# Shaping a nanobody against salmon louse MMP9

The target is MMP9 from the salmon louse, Lepeophtheirus salmonis, possibly only part of the protein.

Target sequence: MKTFLIATLLVAQYASSVLGCQTTTGENCIFPFTYREMTFSKCSKADYDKYWCATSVNSDGSFKTFGDCNSNCPMEIHSPTKECLTVGGIPCQFPFSYNGNTYSKCTSADNNGVKWCPINKYPGSSEAYHYEECNMTSQCEA

Starting nanobody (VHH): DVQLVESGGGLVQPGGSLRLSCAASESSSSIYYMAWYRQGPGEQRELVAVIKMGDTTDYADSVKGRFTISRDNAKNMVYLLMSNLRPEDTAVYYCNRRGSRPWGQGTQVTVSS

Computed backbone of the complex, before any changes:
């Protein structure tokens, strides 16, 4: 666990070199950062209509401030014509279990007719799934 | 997960105004992509207004120009200012992280004609 984190930190330090990746207002992007317990090593459109990054982080790594990424930043791109995405542009995580059932696509279970999916996965943990409404105009009906 | 408590509903005359409030139990990062929904008697919940990161907003056509969603990240609050209310706005109003479980109790708005 600590040994894995040490090796990951060395790779992350090199890969998270924010040299040349700034916001449109000139702040450095900080990687990795977390948002809704998802970990990002690239700029993301999650819950936003532009690519964004953390410009400061809390002690737990969650973003504290953010900004719009410049065009020279690495971008995490998701295609609604090829993936099932949430309405926030986040990939649904399939398959998933809920109340003893396994789902390979969005479900309206316990959600008053609104279809949803989990958006996060913690390696080595079954805890802390977050959820969001599916964008049913994306590839969610496969 | 995040607890959301709606308040500010009530009985109002047509043409009147109300401001709904939504208190979140967690840090401001949990309210960055929020929405108001409403559910009339015998109906499915429908989206009313959305606020995204960066305070970009969008509205259902039926409320556009009359309702305003806003938030105060320092207080972990999201608001819905409803003006020029109509009888068809009568519903239980819910704030929610864009269609995800769980939902709060909601707050009843009744527009009496």
């Amino acid at each position: 666990m600590k040994t894995f984190l040490i090796a990951t930190l060395l790779v992350a330090q090199y890969a998270s070199s924010v040299l040349g990746c700034q916001t449109t207002t000139g702040e450095n992007c900080i990687f990795p950062f977390t948002y809704r317990e998802m970990t990002f090593s690239k700029c993301s459109k999650a819950d936003y209509d532009k690519y964004w990054c953390a410009t400061s982080v809390n002690s737990d790594g969650s973003f504290k401030t953010f900004g719009d990424c410049n065009s020279n930043c690495p971008m995490e791109i998701h295609s609604p014509t090829k993936e099932c995405l949430t309405v926030g542009g986040i990939p649904c995580q399939f398959p998933f279990s809920y109340n003893g059932n396994t789902y390979s696509k969005c479900t309206s279970a316990d959600n008053n007719g609104v279809k949803w999916c989990p958006i996060n996965k913690y390696p080595g943990s079954s805890e802390a799934y977050h959820y969001e409404e599916c964008n049913m105009t994306s590839q969610c009906e496969a | 997960d995040v607890q959301l408590v709606e308040s500010g509903g009530g009985l109002v005359q047509p043409g009147g105004s109300l401001r709904l409030s939504c208190a979140a139990s967690e840090s401001s990062s949990s309210i960055y992509y929020m929405a108001w929904y409403r559910q009339g008697p015998g109906e499915q919940r429908e989206l009313v207004a959305v606020i995204k990161m960066g305070d970009t907003t969008d509205y259902a056509d039926s409320v556009k120009g009359r309702f305003t969603i806003s938030r105060d990240n320092a207080k972990n609050m999201v608001y819905l200012l409803m003006s020029n209310l109509r009888p068809e706005d009568t519903a239980v109003y819910y704030c929610n992280r864009r269609g995800s479980r769980p939902w709060g109790q909601g707050t009843q708005v009744t527009v009496s004609s």

The target site combines an aromatic patch (Tyr35, Tyr48, Trp52, Phe63, Phe66), a charged region (Arg36, Asp47, Glu132, Glu133) near Val87, and further aromatics (Tyr98, Trp116, Tyr131) near Asn111.

Every structure and outcome here is computed, not measured. Numbering is sequential along each chain, not an antibody scheme. Mutations are always in the binder, and each variant is built on and compared with the incumbent, the best design so far.

## Variant 1

Q: Would R98K+G99K be a stronger or weaker candidate for binding?

A: Far weaker, by prediction, with no reliable pose. In the incumbent's CDR3, Arg98 forms a salt bridge and a backbone hydrogen bond with target Glu133, while Gly99's backbone bonds to target Asn111. Lysine keeps the charge at 98 but adds bulk and charge at 99; either mutation could be responsible.

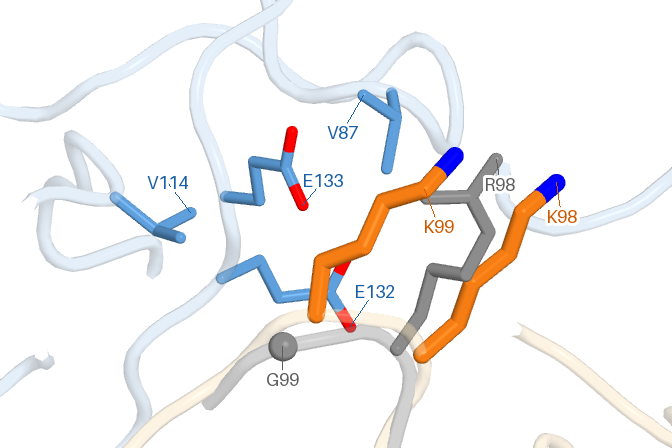
R98K+G99K near target Val87, Glu132 and Glu133, with old side chains gray, new ones orange and target residues blue. These views use one predicted model apiece and draw its polar contacts as dashes; some don't hold up in repeat predictions, and the text doesn't count them.

## Variant 2

Q: With S29I+R98Y, does the binder hold on any differently?

A: Yes, its predicted hold is far poorer, and its placement uncertain. Binder Ser29 in CDR1 lies against target Phe63 in the incumbent. Tyrosine at 98 cannot form the salt bridge, but its effect cannot be separated from isoleucine's.

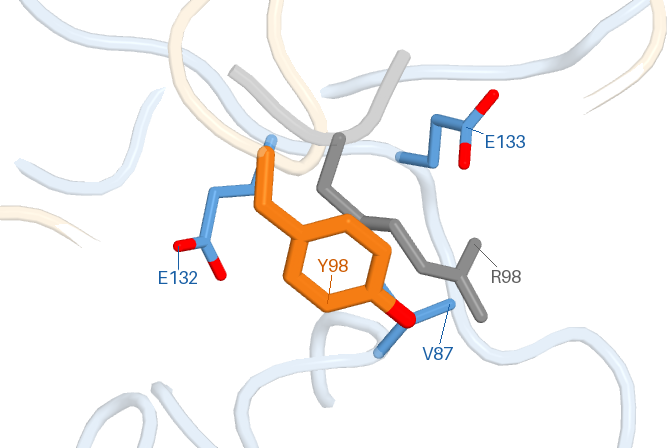
R98Y beside target Val87, Glu132 and Glu133.

## Variant 3

Q: Would Y32W+R98L lose grip on the target?

A: Yes, its modelled grip loosens. In CDR1, Trp32 keeps target Phe63 and Phe66 but loses Tyr35. Binder Leu98 gives up the salt bridge and Val87 contact, rests against target Arg36 and Glu132, and keeps the backbone bond to Glu133. Leucine probably suits these charged neighbours poorly, though Trp32 may share the blame.

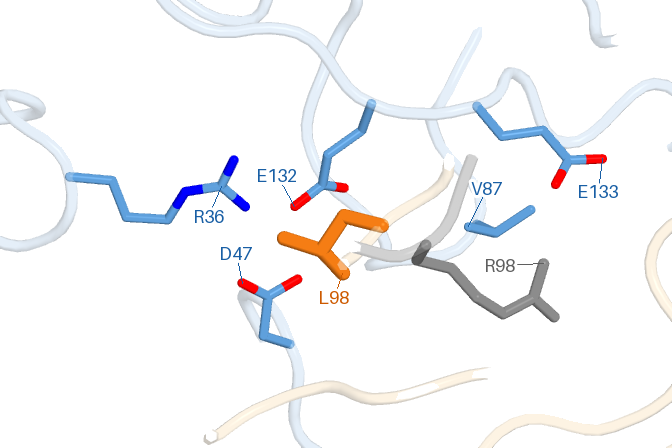
R98L among target Arg36, Asp47, Val87, Glu132 and Glu133.

## Variant 4

Q: Is Y33F+K52R+S100W a stronger or weaker candidate?

A: Stronger, the prediction suggests, and it becomes the incumbent. In CDR3, Ser100 contacted only target Tyr131; Trp100 lies against Tyr98, Asn111, Trp116 and Tyr131. In CDR2, Lys52 grazed target Asp47, whereas Arg52 rests on Asp47 and Tyr48. These broader contacts plausibly outweigh CDR1 Phe33's loss of the hydrogen bond to target Val87's backbone, though no mutation is isolated. Binder Arg98 also loses its salt bridge to Glu133.

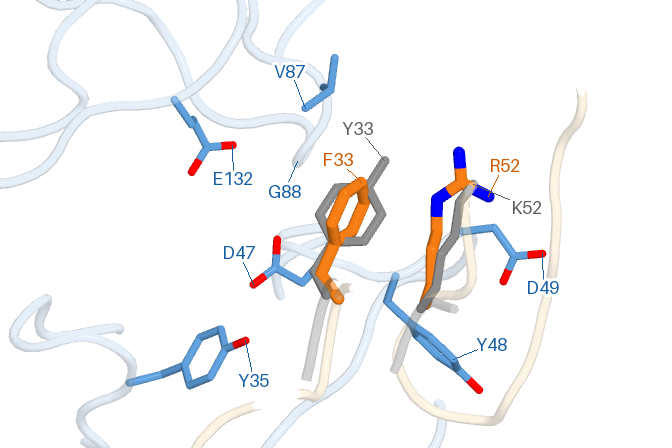
Y33F+K52R near target Asp47, Tyr48, Val87 and Gly88.

## Variant 5

Q: Does swapping in R98Q+G99R+R101M change the binder's hold?

A: Yes, the computed hold is far weaker, with no dependable pose. The incumbent's Arg98 now pairs with target Asp47 and Glu132, and its Arg101 hydrogen-bonds to target Tyr98. The mutations remove both charges, and arginine may crowd position 99.

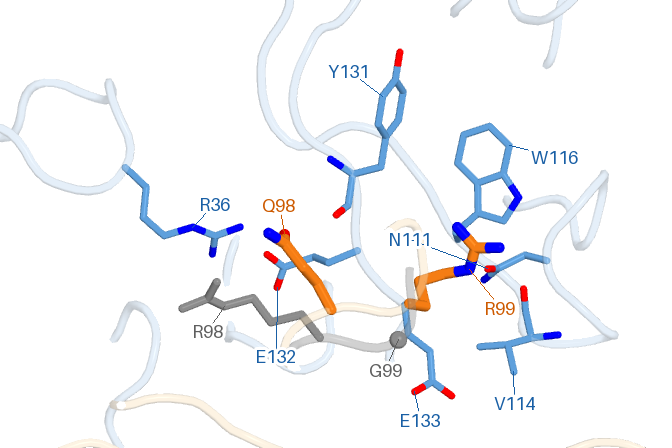
R98Q+G99R laid onto the earlier pose, near target Arg36, Asn111, Glu132 and Glu133.

## Variant 6

Q: Would S30Y+R98H lose grip?

A: No, its grip is predicted to tighten, making it the incumbent. Binder Arg98 had salt bridges but sat near the like charge of target Arg36. His98 hydrogen-bonds to both Arg36 and Asp47 and keeps the backbone bond to Glu133. A mostly neutral ring that donates and accepts hydrogen bonds plausibly suits these mixed charges. Binder position 30 has no lasting contact before or after, so histidine is the likelier, though unproven, cause.

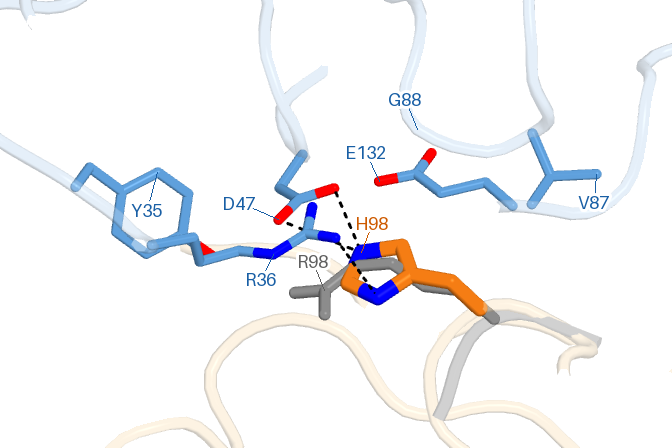
R98H among target Tyr35, Arg36, Asp47 and Glu132.

## Variant 7

Q: Would S28I+F33Y+G54A+R101H be a stronger or weaker candidate?

A: Stronger, as modelled, so all four mutations carry forward. CDR2's Ala54 rests on target Tyr48, which glycine only brushed. Binder His101 trades a hydrogen bond to target Tyr98 for contact with Asp110. Binder Tyr33 keeps target Asp47 and Val87 but loses Gly88, and Ile28 makes no stable contact. Binder Tyr32 gains target Tyr35, while Thr56 loses Asp49. These mixed changes leave the cause unclear.

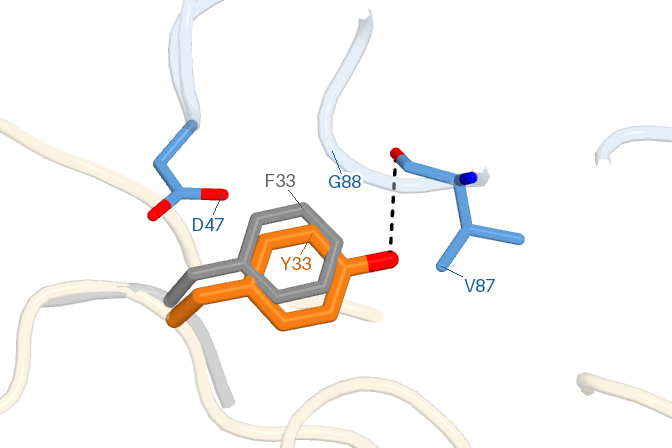
F33Y beside target Asp47, Val87 and Gly88.

## Variant 8

Q: With M53W+H98Q, does the binder hold on differently?

A: Yes, it is expected to hold far less well, and no trustworthy pose emerges. The incumbent's Met53, in CDR2, nestles among target Tyr48, Trp52, Phe63 and Phe66 and bonds backbone to backbone with Asp47. Rigid tryptophan may not fit where flexible methionine does, but His98 is lost too.

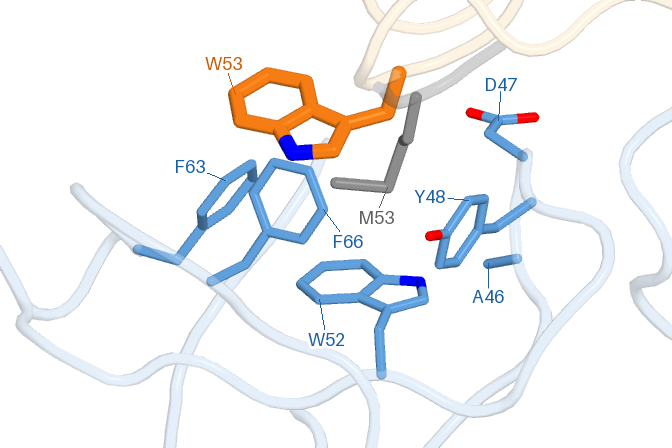
M53W laid onto the earlier pose, among target Tyr48, Trp52, Phe63 and Phe66.

## Variant 9

Q: Would Y33R+M53I+G99I lose grip?

A: Yes, its predicted grip loosens greatly, leaving the pose unresolved. Binder position 33 loses the ring that lies on target Asp47 and Val87. Isoleucine branches close to the backbone and could disturb the backbone bonds at both 53 and 99.

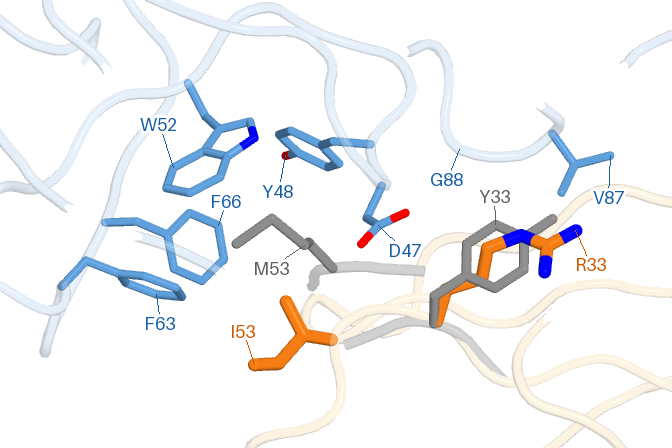
Y33R+M53I laid onto the earlier pose, near target Asp47, Trp52, Phe66 and Val87.

## Variant 10

Q: Is T56R+T57I+H98G+G99R a stronger or weaker candidate?

A: Far weaker, it is predicted, with no convincing placement. In the incumbent's CDR2, Thr56 touches target Tyr48, while Thr57 has no consistent partner. Removing His98's hydrogen-bonding ring while enlarging Gly99 seems the likelier trouble.

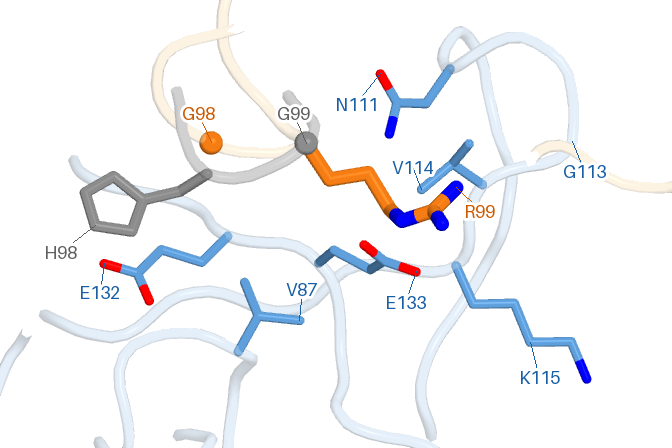
H98G+G99R laid onto the earlier pose, near target Asn111, Val114, Glu132 and Glu133.

## Variant 11

Q: Does Y32M+Y33W alter the binder's hold?

A: Yes, the modelled hold drops sharply, and the pose becomes unreliable. Methionine removes the binder ring lying against target Tyr35 and Phe63, while tryptophan may be too large beside Asp47 and Val87. CDR1 evidently matters to the prediction even with CDR3 intact.

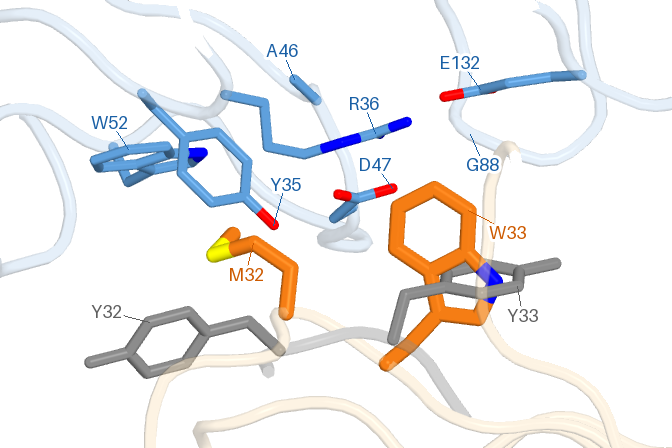
Y32M+Y33W laid onto the earlier pose, near target Tyr35, Arg36, Asp47 and Trp52.

## Variant 12

Q: Would Y33D+R52K lose grip?

A: Yes, its computed grip is far looser, with no settled pose. The starting design tolerates Lys52, so suspicion falls on binder Asp33, which would replace a ring with a negative charge beside target Asp47.

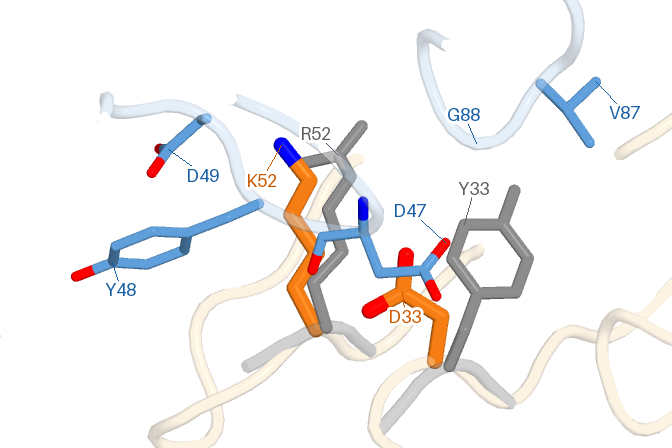
Y33D+R52K laid onto the earlier pose, near target Asp47, Tyr48 and Val87.

## Variant 13

Q: Would R52K+H98R+W100G+H101R be a stronger or weaker candidate?

A: Far weaker, by prediction, and its placement is doubtful. Three mutations restore starting residues. The other strips binder position 100 of the ring lying among target Tyr98, Trp116 and Tyr131, and glycine may also leave CDR3 too flexible.

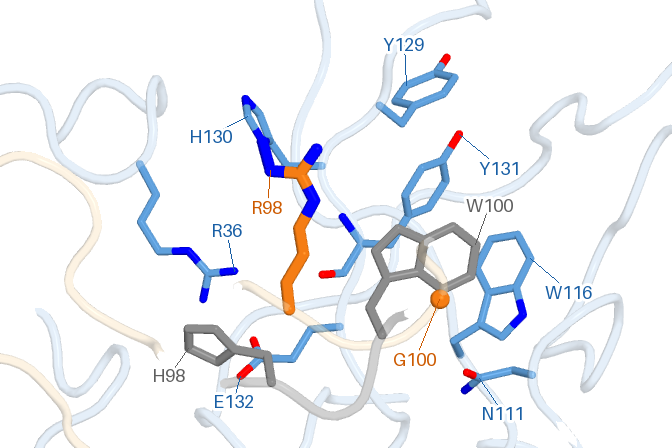
H98R+W100G near target Arg36, Trp116, Tyr131 and Glu132.

## Variant 14

Q: If we swap in Y33L+H98K+G99P+H101N, does the hold change?

A: Yes, the expected hold is far poorer, with no credible pose. Binder Lys98 would return a positive charge near target Arg36, and Pro99 would constrain a backbone that bonds to target Asn111. The rings at binder positions 33 and 101 also disappear, so no single cause stands out.

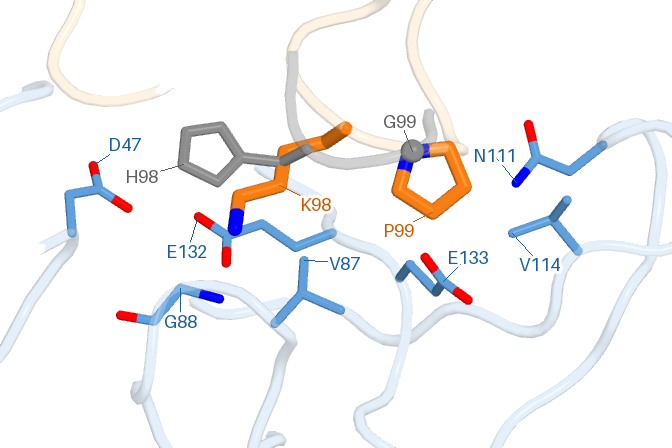
H98K+G99P laid onto the earlier pose, near target Asp47, Asn111, Glu132 and Glu133.

## Variant 15

Q: Would Y33V+R52E+A54L+G99F lose grip?

A: Yes, its predicted grip is far looser, and it docks differently. Binder Phe99 occupies the target's aromatic patch, formerly home to Met53. Binder Val33 and Glu52 move from target Asp47 to Arg36, where Glu52 forms a salt bridge, and Leu54 moves from target Tyr48 to Tyr98 and Tyr131. Individually attractive contacts need not make a better interface.

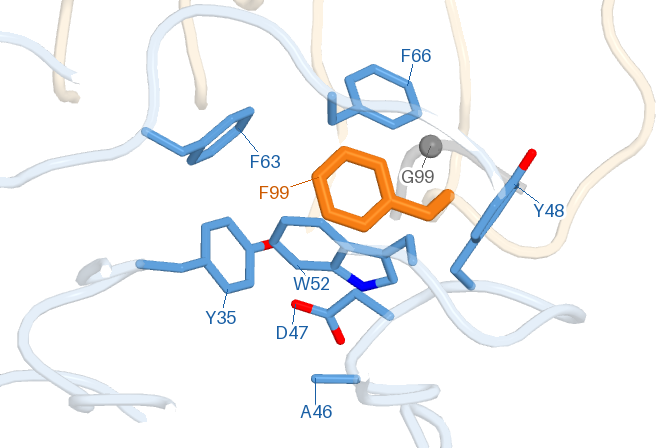
G99F with the old binder laid onto the new pose, near target Tyr35, Tyr48, Trp52, Phe63 and Phe66.

## The resulting design

Variant 7 is the best overall, predicted to bind far better than the start, with a confidently modelled interface. It carries S28I+S30Y+K52R+G54A+R98H+S100W+R101H, with Tyr33 restored.

Final sequence: DVQLVESGGGLVQPGGSLRLSCAASESISYIYYMAWYRQGPGEQRELVAVIRMADTTDYADSVKGRFTISRDNAKNMVYLLMSNLRPEDTAVYYCNRHGWHPWGQGTQVTVSS

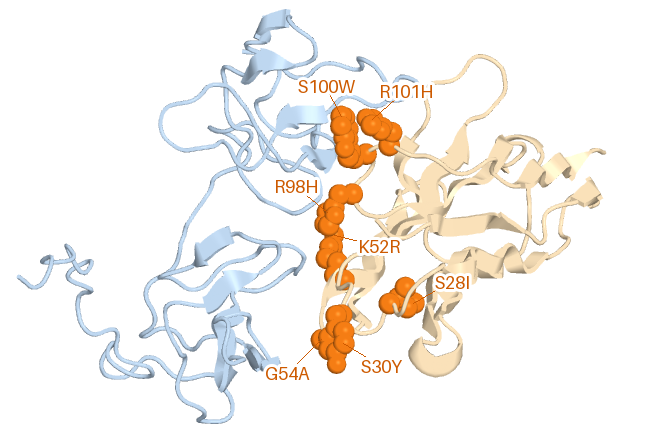
The final complex, with the target pale blue, the binder pale orange and side chains that differ from the start as orange spheres.

## What this target wants

The predictions favor covering both aromatic regions: binder Tyr32 and flexible Met53 at the Phe63 patch, Arg52 and small Ala54 against target Tyr48, and a large ring, Trp100, against target Trp116 and Tyr131. They favor tyrosine or phenylalanine at binder position 33, and hydrogen-bonding histidine at 98 between target Arg36 and Asp47.

Backbone bonds from binder positions 53, 98, 99 and 101 anchor the modelled pose. Framework residues contribute too, with Tyr37 bonding to target Glu133, Trp103 to Asn111, and Arg45 resting on Asn112 and Val114.

The predictions disfavor replacing Gly99 or Met53, changing Tyr32, stripping the side chain from position 100, and putting charged, aliphatic or oversized residues at 33. Every variant combines mutations, so these preferences remain inferences.